# Nanobody mutations against a Desulfovibrio protein

The target is a large polyvalent protein associated domain-containing protein from Desulfovibrio, possibly a single domain of it.

Target sequence: MEDANGIYYYPNPSLPQVRVYVRRAEDGTIEFRMWDAEHDEVWEKHGWISMDVVNAAIELFGTERGDNWHPEAIYDASVAEALLQDKERK

Starting nanobody, numbered sequentially along the chain: QVKLEESGGGLVQAGGSLRLSCAASGSILDFLQMGWFRQAPGKEREFVADIFLIFDREYYADSVKGRFTIYRDNYKNTVYLQMNSLKPEDTAVYYCNALSLEDLAAYWGQGTQVTVSS

In silico complex, binder last:
């Protein structure tokens, strides 16, 4: 999907008021930004988060949380890459 | 600068209930998720429950499923843990935890003691 803020997907299709916007930074890195229609502060406070930050968080915090922590289910690199490649085709 | 303040611990008989509260010094929506860990004497700290704050997705340790419920109140900037059907094995210090990806940081409260007598 796309609007004036850019390309996005729904991390939970049953909750369409929450979106994750995606972009490719100049260095080629995928970046994510969360948006919530009911909470305006989410866009500004979370900002653009790179896939490198998501991976670092998994390394730092994932051991203690184990199978109960899946930030990659929210910040989905496979969905983001597919959306960006589709936009980048002529 | 983020401060987490737990409350609601205490002594309760087995089968009883308690509600823990974790109040944040700022908006809880600044975090990706908040949750609870616990540590009994002589044991490693273990995960209890957490919630993804933006869309209310909850996760529970198997040992507490069906007995504990995590939820939030955005206006009070507080996350709650409702603990029902308490067992002596639930005796521990309970710690509130919050994760921020933009800071790449985990924040911890000071802990609140829960003691379940048989």
């Amino acid at each position: 999907m796309e609007d004036a803020n850019g390309i996005y997907y729904y991390p939970n299709p049953s909750l369409p008021q929450v979106r994750v916007y995606v972009r490719r930074a100049e260095d080629g890195t995928i970046e994510f930004r969360m948006w919530d229609a009911e909470h305006d502060e989410v866009w500004e406070k979370h900002g653009w988060i790179s896939m490198d930050v998501v991976n670092a968080a998994i390394e730092l915090f994932g051991t203690e949380r184990g199978d109960n922590w899946h930030p990659e289910a929210i910040y989905d690199a496979s969905v983001a890459e597919a959306l960006l490649q589709d936009k980048e085709r002529k | 600068q983020v401060k987490l303040e737990e409350s609601g611990g205490g002594l309760v008989q087995a089968g009883g209930s308690l509600r823990l509260s974790c109040a944040a010094s700022g908006s809880i929506l600044d975090f990706l998720q908040m949750g609870w860990f616990r540590q009994a004497p002589g044991k490693e700290r273990e995960f209890v429950a957490d919630i993804f704050l933006i869309f209310d997705r909850e996760y529970y340790a198997d040992s507490v499923k069906g007995r504990f419920t995590i939820y939030r109140d955005n206006y009070k900037n507080t996350v709650y843990l409702q603990m029902n059907s308490l067992k002596p094995e639930d005796t521990a210090v309970y710690y509130c935890n919050a994760l921020s990806l933009e800071d790449l940081a985990a924040y911890w409260g000071q802990g609140t003691q829960v003691t379940v007598s048989s």

All structures and binding changes here are computed predictions, unconfirmed by measurement.

Round 1. The nanobody's CDR1 residue Leu29 rests against target His39, and its backbone hydrogen-bonds to target His46. What does Leu29Arg do? Prediction: Binding is greatly impaired, and the starting design stays. The model finds no reliable complex, but a positive charge may be a poor substitute for leucine's nonpolar surface.

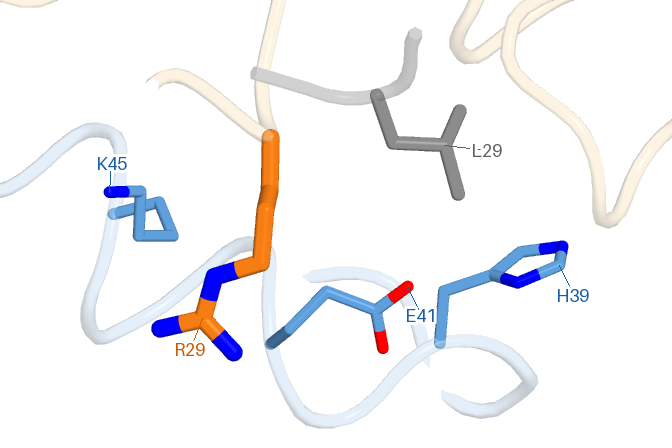
Leu29Arg overlaid on the earlier pose near target His39, Glu41 and Lys45, with the old side chain gray, the new one orange and target residues blue. In every panel, a dashed line is a polar contact in that particular model; the text goes by what most predictions agree on, which may be fewer bonds.

Round 2. In CDR3, Leu104 lies against the target's helical residues Ala56, Ala57 and Leu60. How does Leu104Tyr fare? Prediction: It ranks far worse and is dropped. Its placement is uncertain, though a rigid ring with a polar tip may fit this nonpolar patch badly.

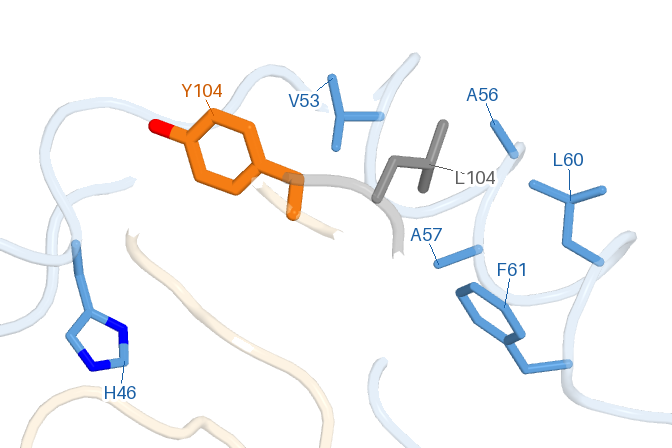
Leu104Tyr overlaid on the earlier pose near target Ala56, Ala57 and Leu60.

Round 3. In CDR2, Asp50 forms a salt bridge with target Arg65, and Ile54 contacts target Val18, Met34 and Val42. What follows from Asp50Gly and Ile54Val, along with Leu104Val at the alanine patch? Prediction: The variant is expected to bind more weakly and is discarded. No dependable structure emerges, and either the lost charge or the shortened nonpolar side chains could be responsible.

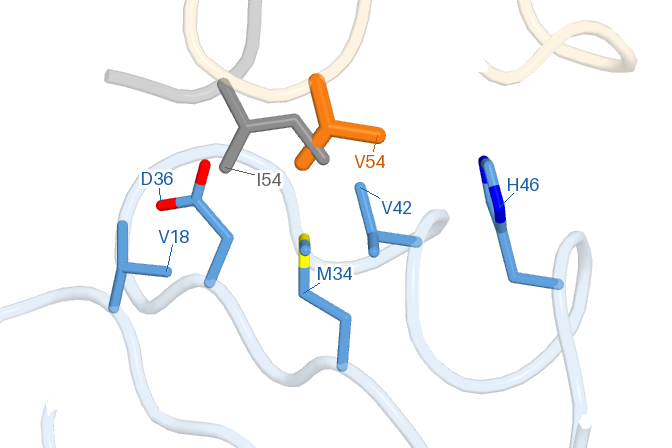
Ile54Val near target Val18, Met34 and Val42.

Round 4. What if Leu29His puts a second histidine against the target's His39? Prediction: The nanobody is much less likely to bind, so leucine stays. The geometry is unresolved, but like arginine, histidine may be too polar here.

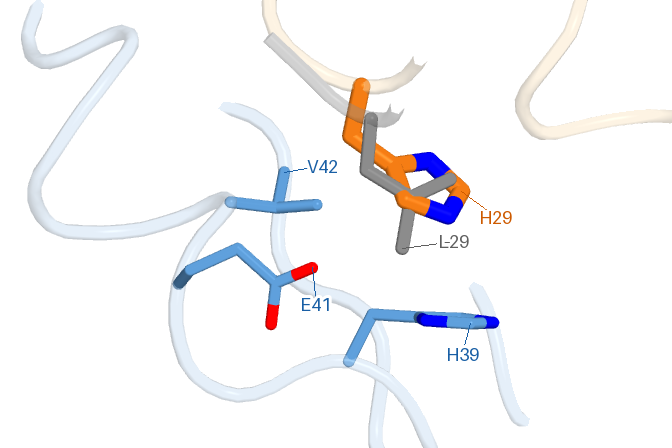
Leu29His near target His39, Glu41 and Val42.

Round 5. Asp30 in CDR1 lies against target Lys45 and forms a salt bridge with it. What is the effect of Asp30Tyr? Prediction: It ranks far worse and is rejected. The model cannot place it reliably, though tyrosine necessarily gives up the charge pairing.

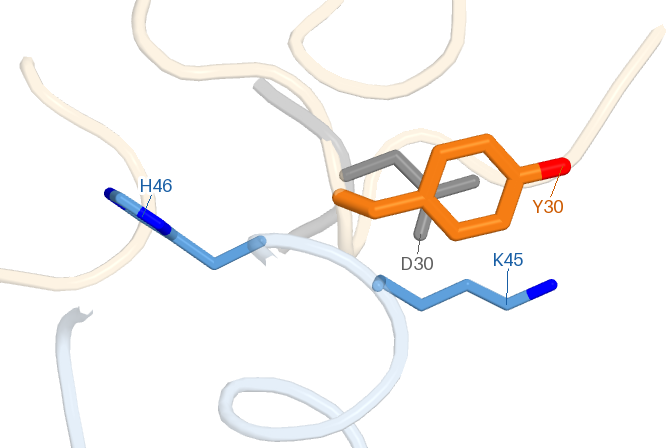
Asp30Tyr near target Lys45 and His46.

Round 6. How does Asp30Phe, a ring with no hydroxyl, do beside the same target lysine? Prediction: It impairs binding and is also rejected. The structure is again uncertain, but the two results suggest that neutral rings suit Lys45 less well than an acid does.

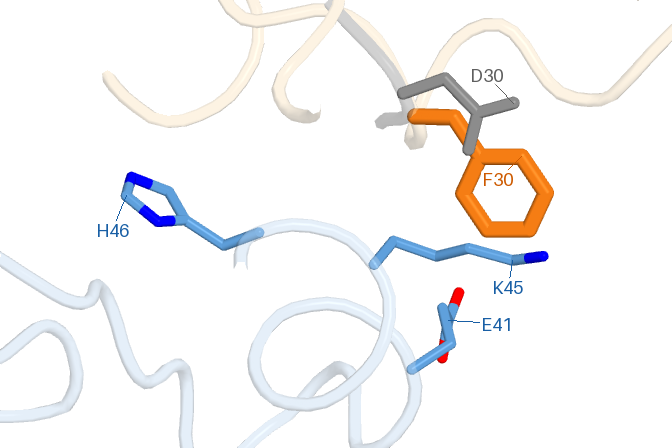
Asp30Phe near target Glu41, Lys45 and His46.

Round 7. Besides Asp30's pairing with target Lys45, Leu32 in CDR1 grazes target His46, Ile74 and Tyr75, and Tyr59 in CDR2 contacts target Asn68. What do Asp30Glu, Leu32Ile and Tyr59Pro do together? Prediction: They weaken binding and are not kept. There is no trustworthy complex to inspect. Glutamate preserves the charge and proline could distort the backbone, but no single cause is isolated.

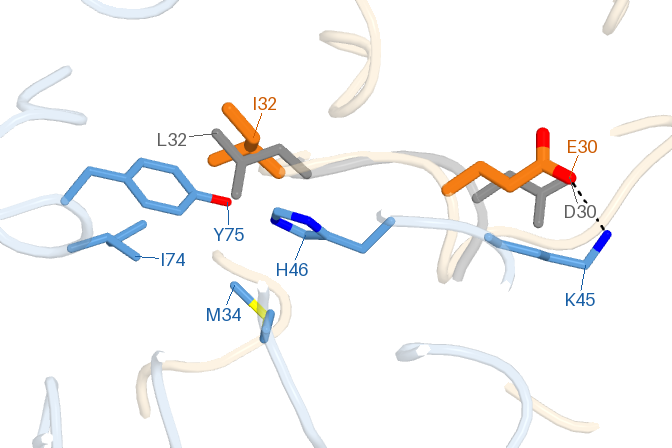
Leu32Ile and Asp30Glu near target Lys45, His46, Ile74 and Tyr75.

Round 8. Leu29Val offers target His39 a smaller nonpolar side chain. How does it compare? Prediction: It ranks worse, and the starting design remains the best design so far. No firm pose is found, but valine may be too short, suggesting that this site needs reach as well as nonpolar surface.

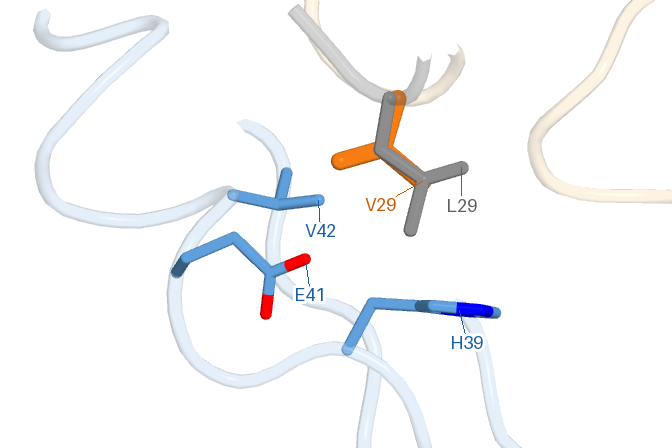
Leu29Val near target His39, Glu41 and Val42.

Round 9. Gln33 in CDR1 both hydrogen-bonds to and rests on target Trp69. What does Gln33Asp do? Prediction: It greatly improves binding and is carried forward. Asp33 keeps the hydrogen bond but loses the packing, so the contacts alone do not explain the gain. Its negative charge may suit nearby target Arg65, although this model shows no salt bridge between them.

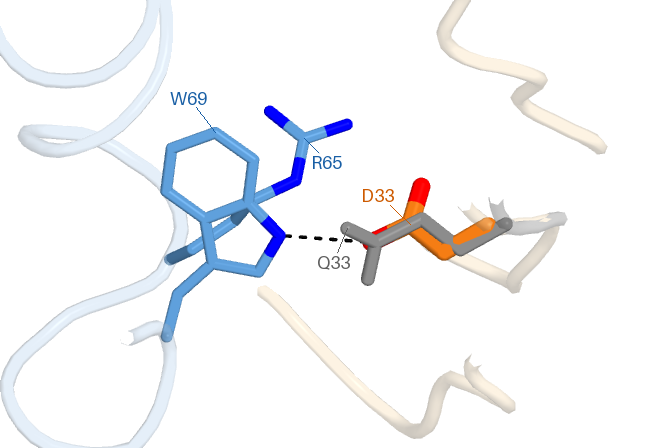
Gln33Asp near target Arg65 and Trp69.

Round 10. Ser27 in CDR1 brushes target Glu41, Leu29 meets target His39, and Asn97 in CDR3 hydrogen-bonds to target Arg65. How do Ser27Arg, Leu29Thr and Asn97Trp fare? Prediction: The variant ranks far below the Asp33 design and is discarded. Its binding mode is unclear. Threonine is short and polar, and tryptophan may crowd Arg65, but their effects cannot be separated.

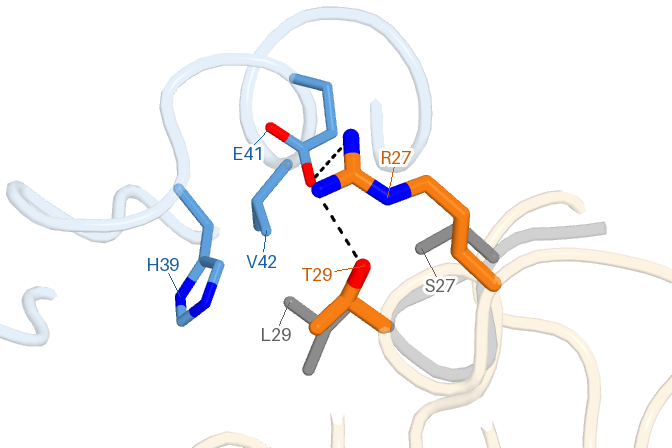
Leu29Thr and Ser27Arg near target His39, Glu41 and Val42.

Round 11. Asp30 now simply rests against target Lys45. Phe52 in CDR2 contacts target Trp69 and Ile74, and Leu99 in CDR3 contacts target Phe61, Arg65 and Trp69. What comes of Asp30Ser, Phe52Leu and Leu99Val? Prediction: Binding is much weaker, and the mutations are dropped. No reliable structure results, but all three side chains shrink, which may leave gaps, especially around Trp69.

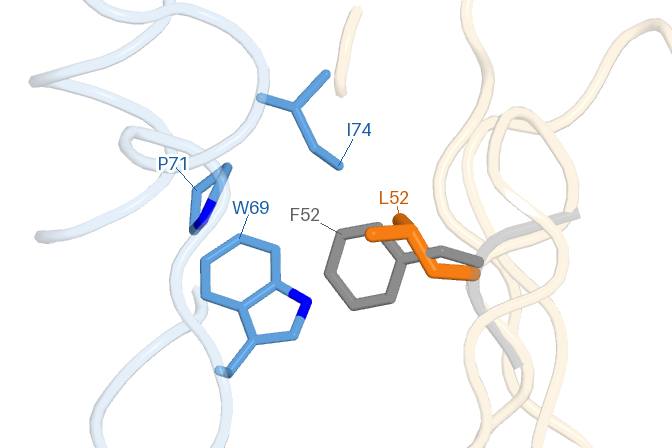
Phe52Leu overlaid on the earlier pose near target Trp69, Pro71 and Ile74.

Round 12. Asp30 touches target Lys45, Tyr59 touches target Asn68, and Leu104 covers the target's alanine patch. What do Asp30Lys, Tyr59Ala and Leu104Thr do? Prediction: They impair binding and are not kept. Lys30 still meets Lys45, now with like charge, while Ala59 only grazes Asn68 and Thr104 skims target Val53, Leu60 and Phe61. Ile54 also loses contact with target His46. These changes probably outweigh Ser27's new hydrogen bond to target Glu41 and Phe55's new contact with target Asn12.

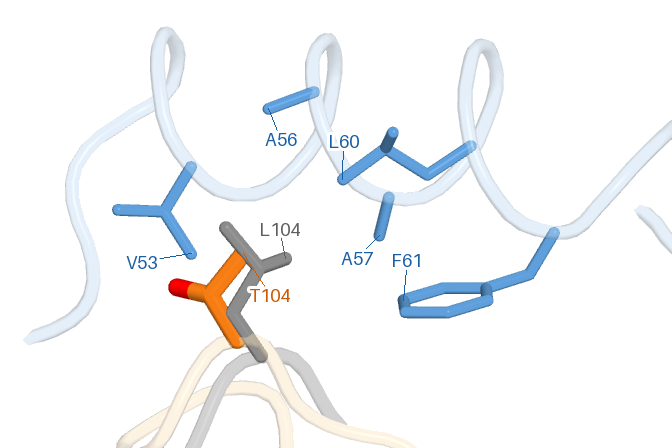
Leu104Thr near target Val53, Ala56, Ala57, Leu60 and Phe61.

Round 13. Glu102 in CDR3 makes only glancing contact with target Lys45, His46 and Ile49. What is the effect of Glu102Pro? Prediction: The nanobody is expected to bind more tightly, and Pro102 joins Asp33 in the best design so far. Proline settles against His46 and Ile49. Its compact nonpolar ring probably fits them better than a flexible acid, and it may also stiffen the loop.

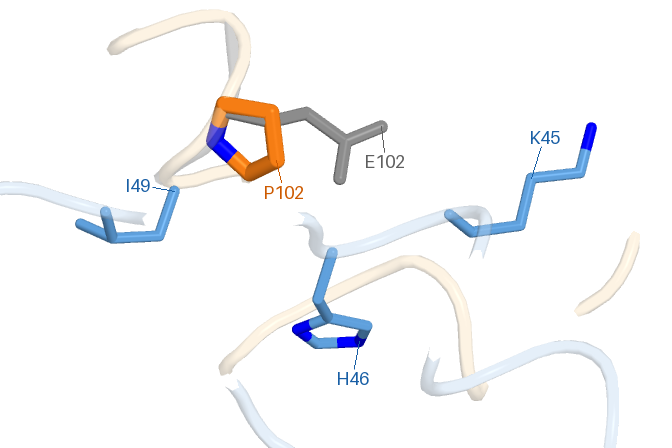
Glu102Pro near target Lys45, His46 and Ile49.

Round 14. Leu101 in CDR3 lies against target Ile49 and Tyr75, while Ser27 brushes target Glu41 and Asn97 hydrogen-bonds to target Arg65. How do Ser27Gly, Asn97Ser and Leu101Ile compare? Prediction: The variant is far less likely to bind and is set aside. Its pose is uncertain. Serine may fall short of Arg65, or isoleucine's different branching may spoil the fit, but neither is tested alone.

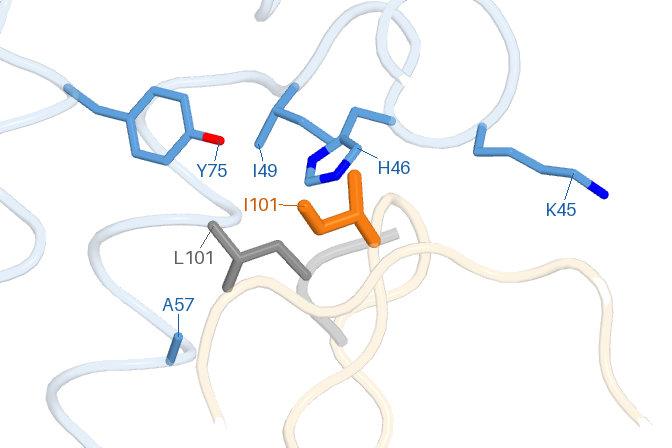
Leu101Ile overlaid on the earlier pose near target Ile49 and Tyr75.

Round 15. Tyr59 now contacts both Asn68 and Trp69 of the target. What does Tyr59Leu do? Prediction: Binding is essentially unchanged, and tyrosine stays. Leucine keeps both contacts, suggesting that an aromatic ring is not required here.

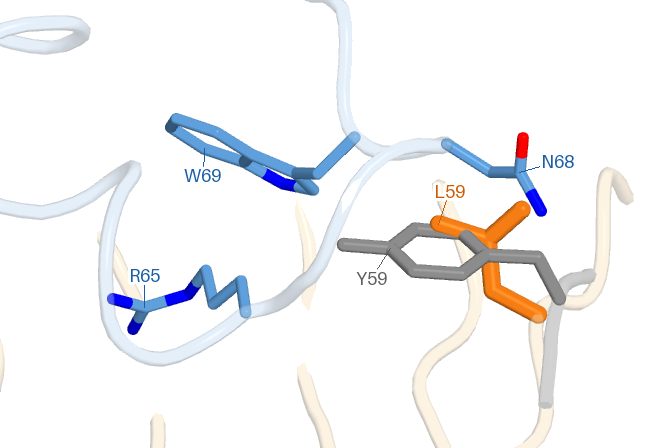
Tyr59Leu near target Arg65, Asn68 and Trp69.

Round 16. Leu99 sits against target Phe61 and Trp69. What happens with Leu99Phe? Prediction: It ranks about the same and is not adopted. The ring adds contacts with target Ala57 and Arg65. Asp33 gains a salt bridge to Arg65 and rests on Trp69, and Leu32 reaches target Pro71. Leu104, however, loses target Leu60, which may offset these gains.

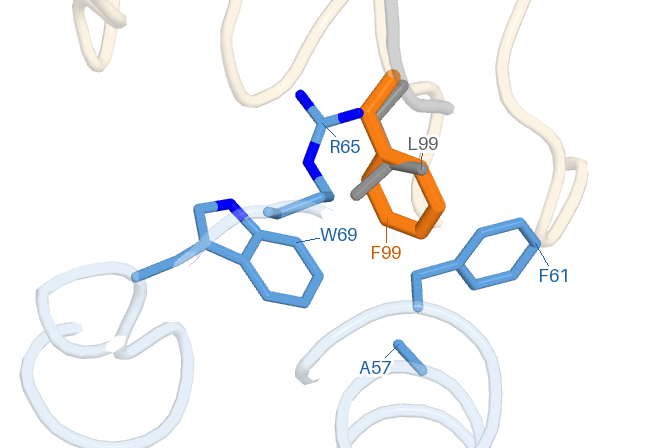
Leu99Phe near target Ala57, Phe61, Arg65 and Trp69.

Round 17. Tyr59Phe removes the hydroxyl from the ring beside target Asn68 and Trp69. How does it fare? Prediction: Binding stays about level, so tyrosine is retained. Phe59 only brushes Asn68, while Asp33 gains a salt bridge to target Arg65. Together with the leucine result, this suggests a tolerant position.

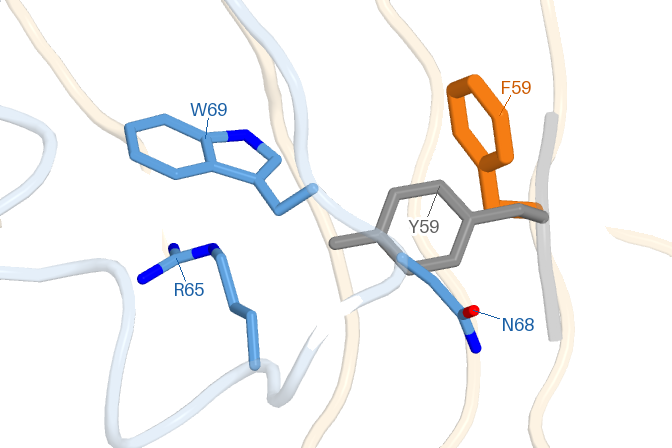
Tyr59Phe near target Arg65, Asn68 and Trp69.

Round 18. Leu29 contacts target His39, Asp30 target Lys45, and Phe52 target Trp69 and Ile74. What do Leu29Trp, Asp30Glu and Phe52Tyr do together? Prediction: They improve binding and are kept. Trp29 spans His39 and target Glu41, retaining its backbone hydrogen bond to target His46. Glu30 stays against Lys45 and adds its own backbone bond to His46. Tyr52 keeps the ring contacts and hydrogen-bonds to the backbone of target His70. Ser27 now rests on Glu41, and target Arg65 gains a salt bridge with Asp33 and contact with Leu99. Framework residues Phe37 and Phe47 lose Arg65, and Pro102 loses target Ile49. Broader coverage and extra hydrogen bonds plausibly explain the gain, but no one mutation can take the credit.

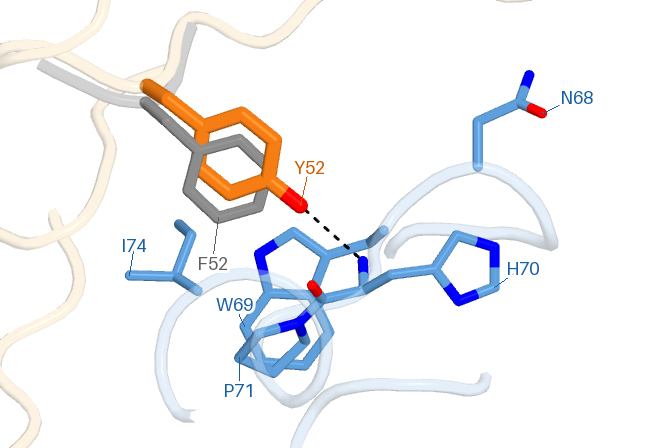
Phe52Tyr near target Trp69, His70 and Ile74.

The best design overall carries Leu29Trp, Asp30Glu, Gln33Asp, Phe52Tyr and Glu102Pro. It is predicted to bind far more tightly than the starting nanobody, with a confidently modelled interface.

Final sequence: QVKLEESGGGLVQAGGSLRLSCAASGSIWEFLDMGWFRQAPGKEREFVADIYLIFDREYYADSVKGRFTIYRDNYKNTVYLQMNSLKPEDTAVYYCNALSLPDLAAYWGQGTQVTVSS

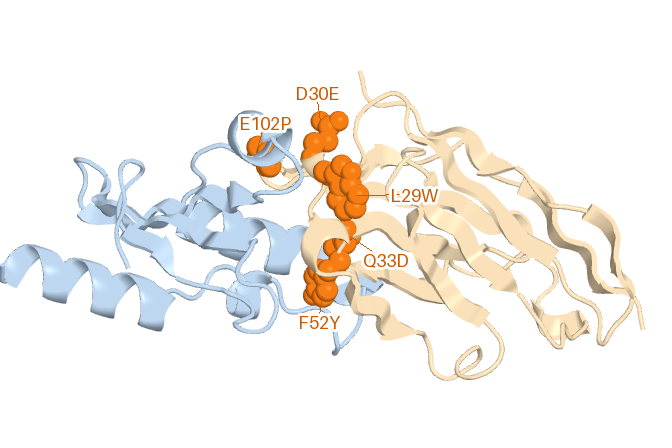
The whole final complex, with the target pale blue, the nanobody pale orange and the side chains that differ from the start as orange spheres.

For this target, the predictions favor aspartate at nanobody position 33, beside target Arg65 and Trp69, and proline at 102, against target His46. These are the two gains traced to single mutations. They also favor, as a set, a large, mostly nonpolar side chain at 29 over target His39, an acid at 30 beside target Lys45, and tyrosine at 52 against target Trp69 and Ile74.

Much of the remaining modelled interface is nonpolar. The nanobody's Ile54 and Phe55 cover the area around target Val18, while Leu99, Leu101 and Leu104 meet target Phe61, Tyr75 and the alanine patch, respectively. Asn97 hydrogen-bonds to target Arg65, and framework Arg45 pairs with target Glu64. Position 59 accepts tyrosine, leucine or phenylalanine, and 99 accepts leucine or phenylalanine.

The predictions disfavor arginine, histidine or valine at 29, aromatic rings at 30 and tyrosine at 104. Shortening the nonpolar contact residues or replacing Asn97 also looks unfavorable, although that evidence comes only from combined mutations.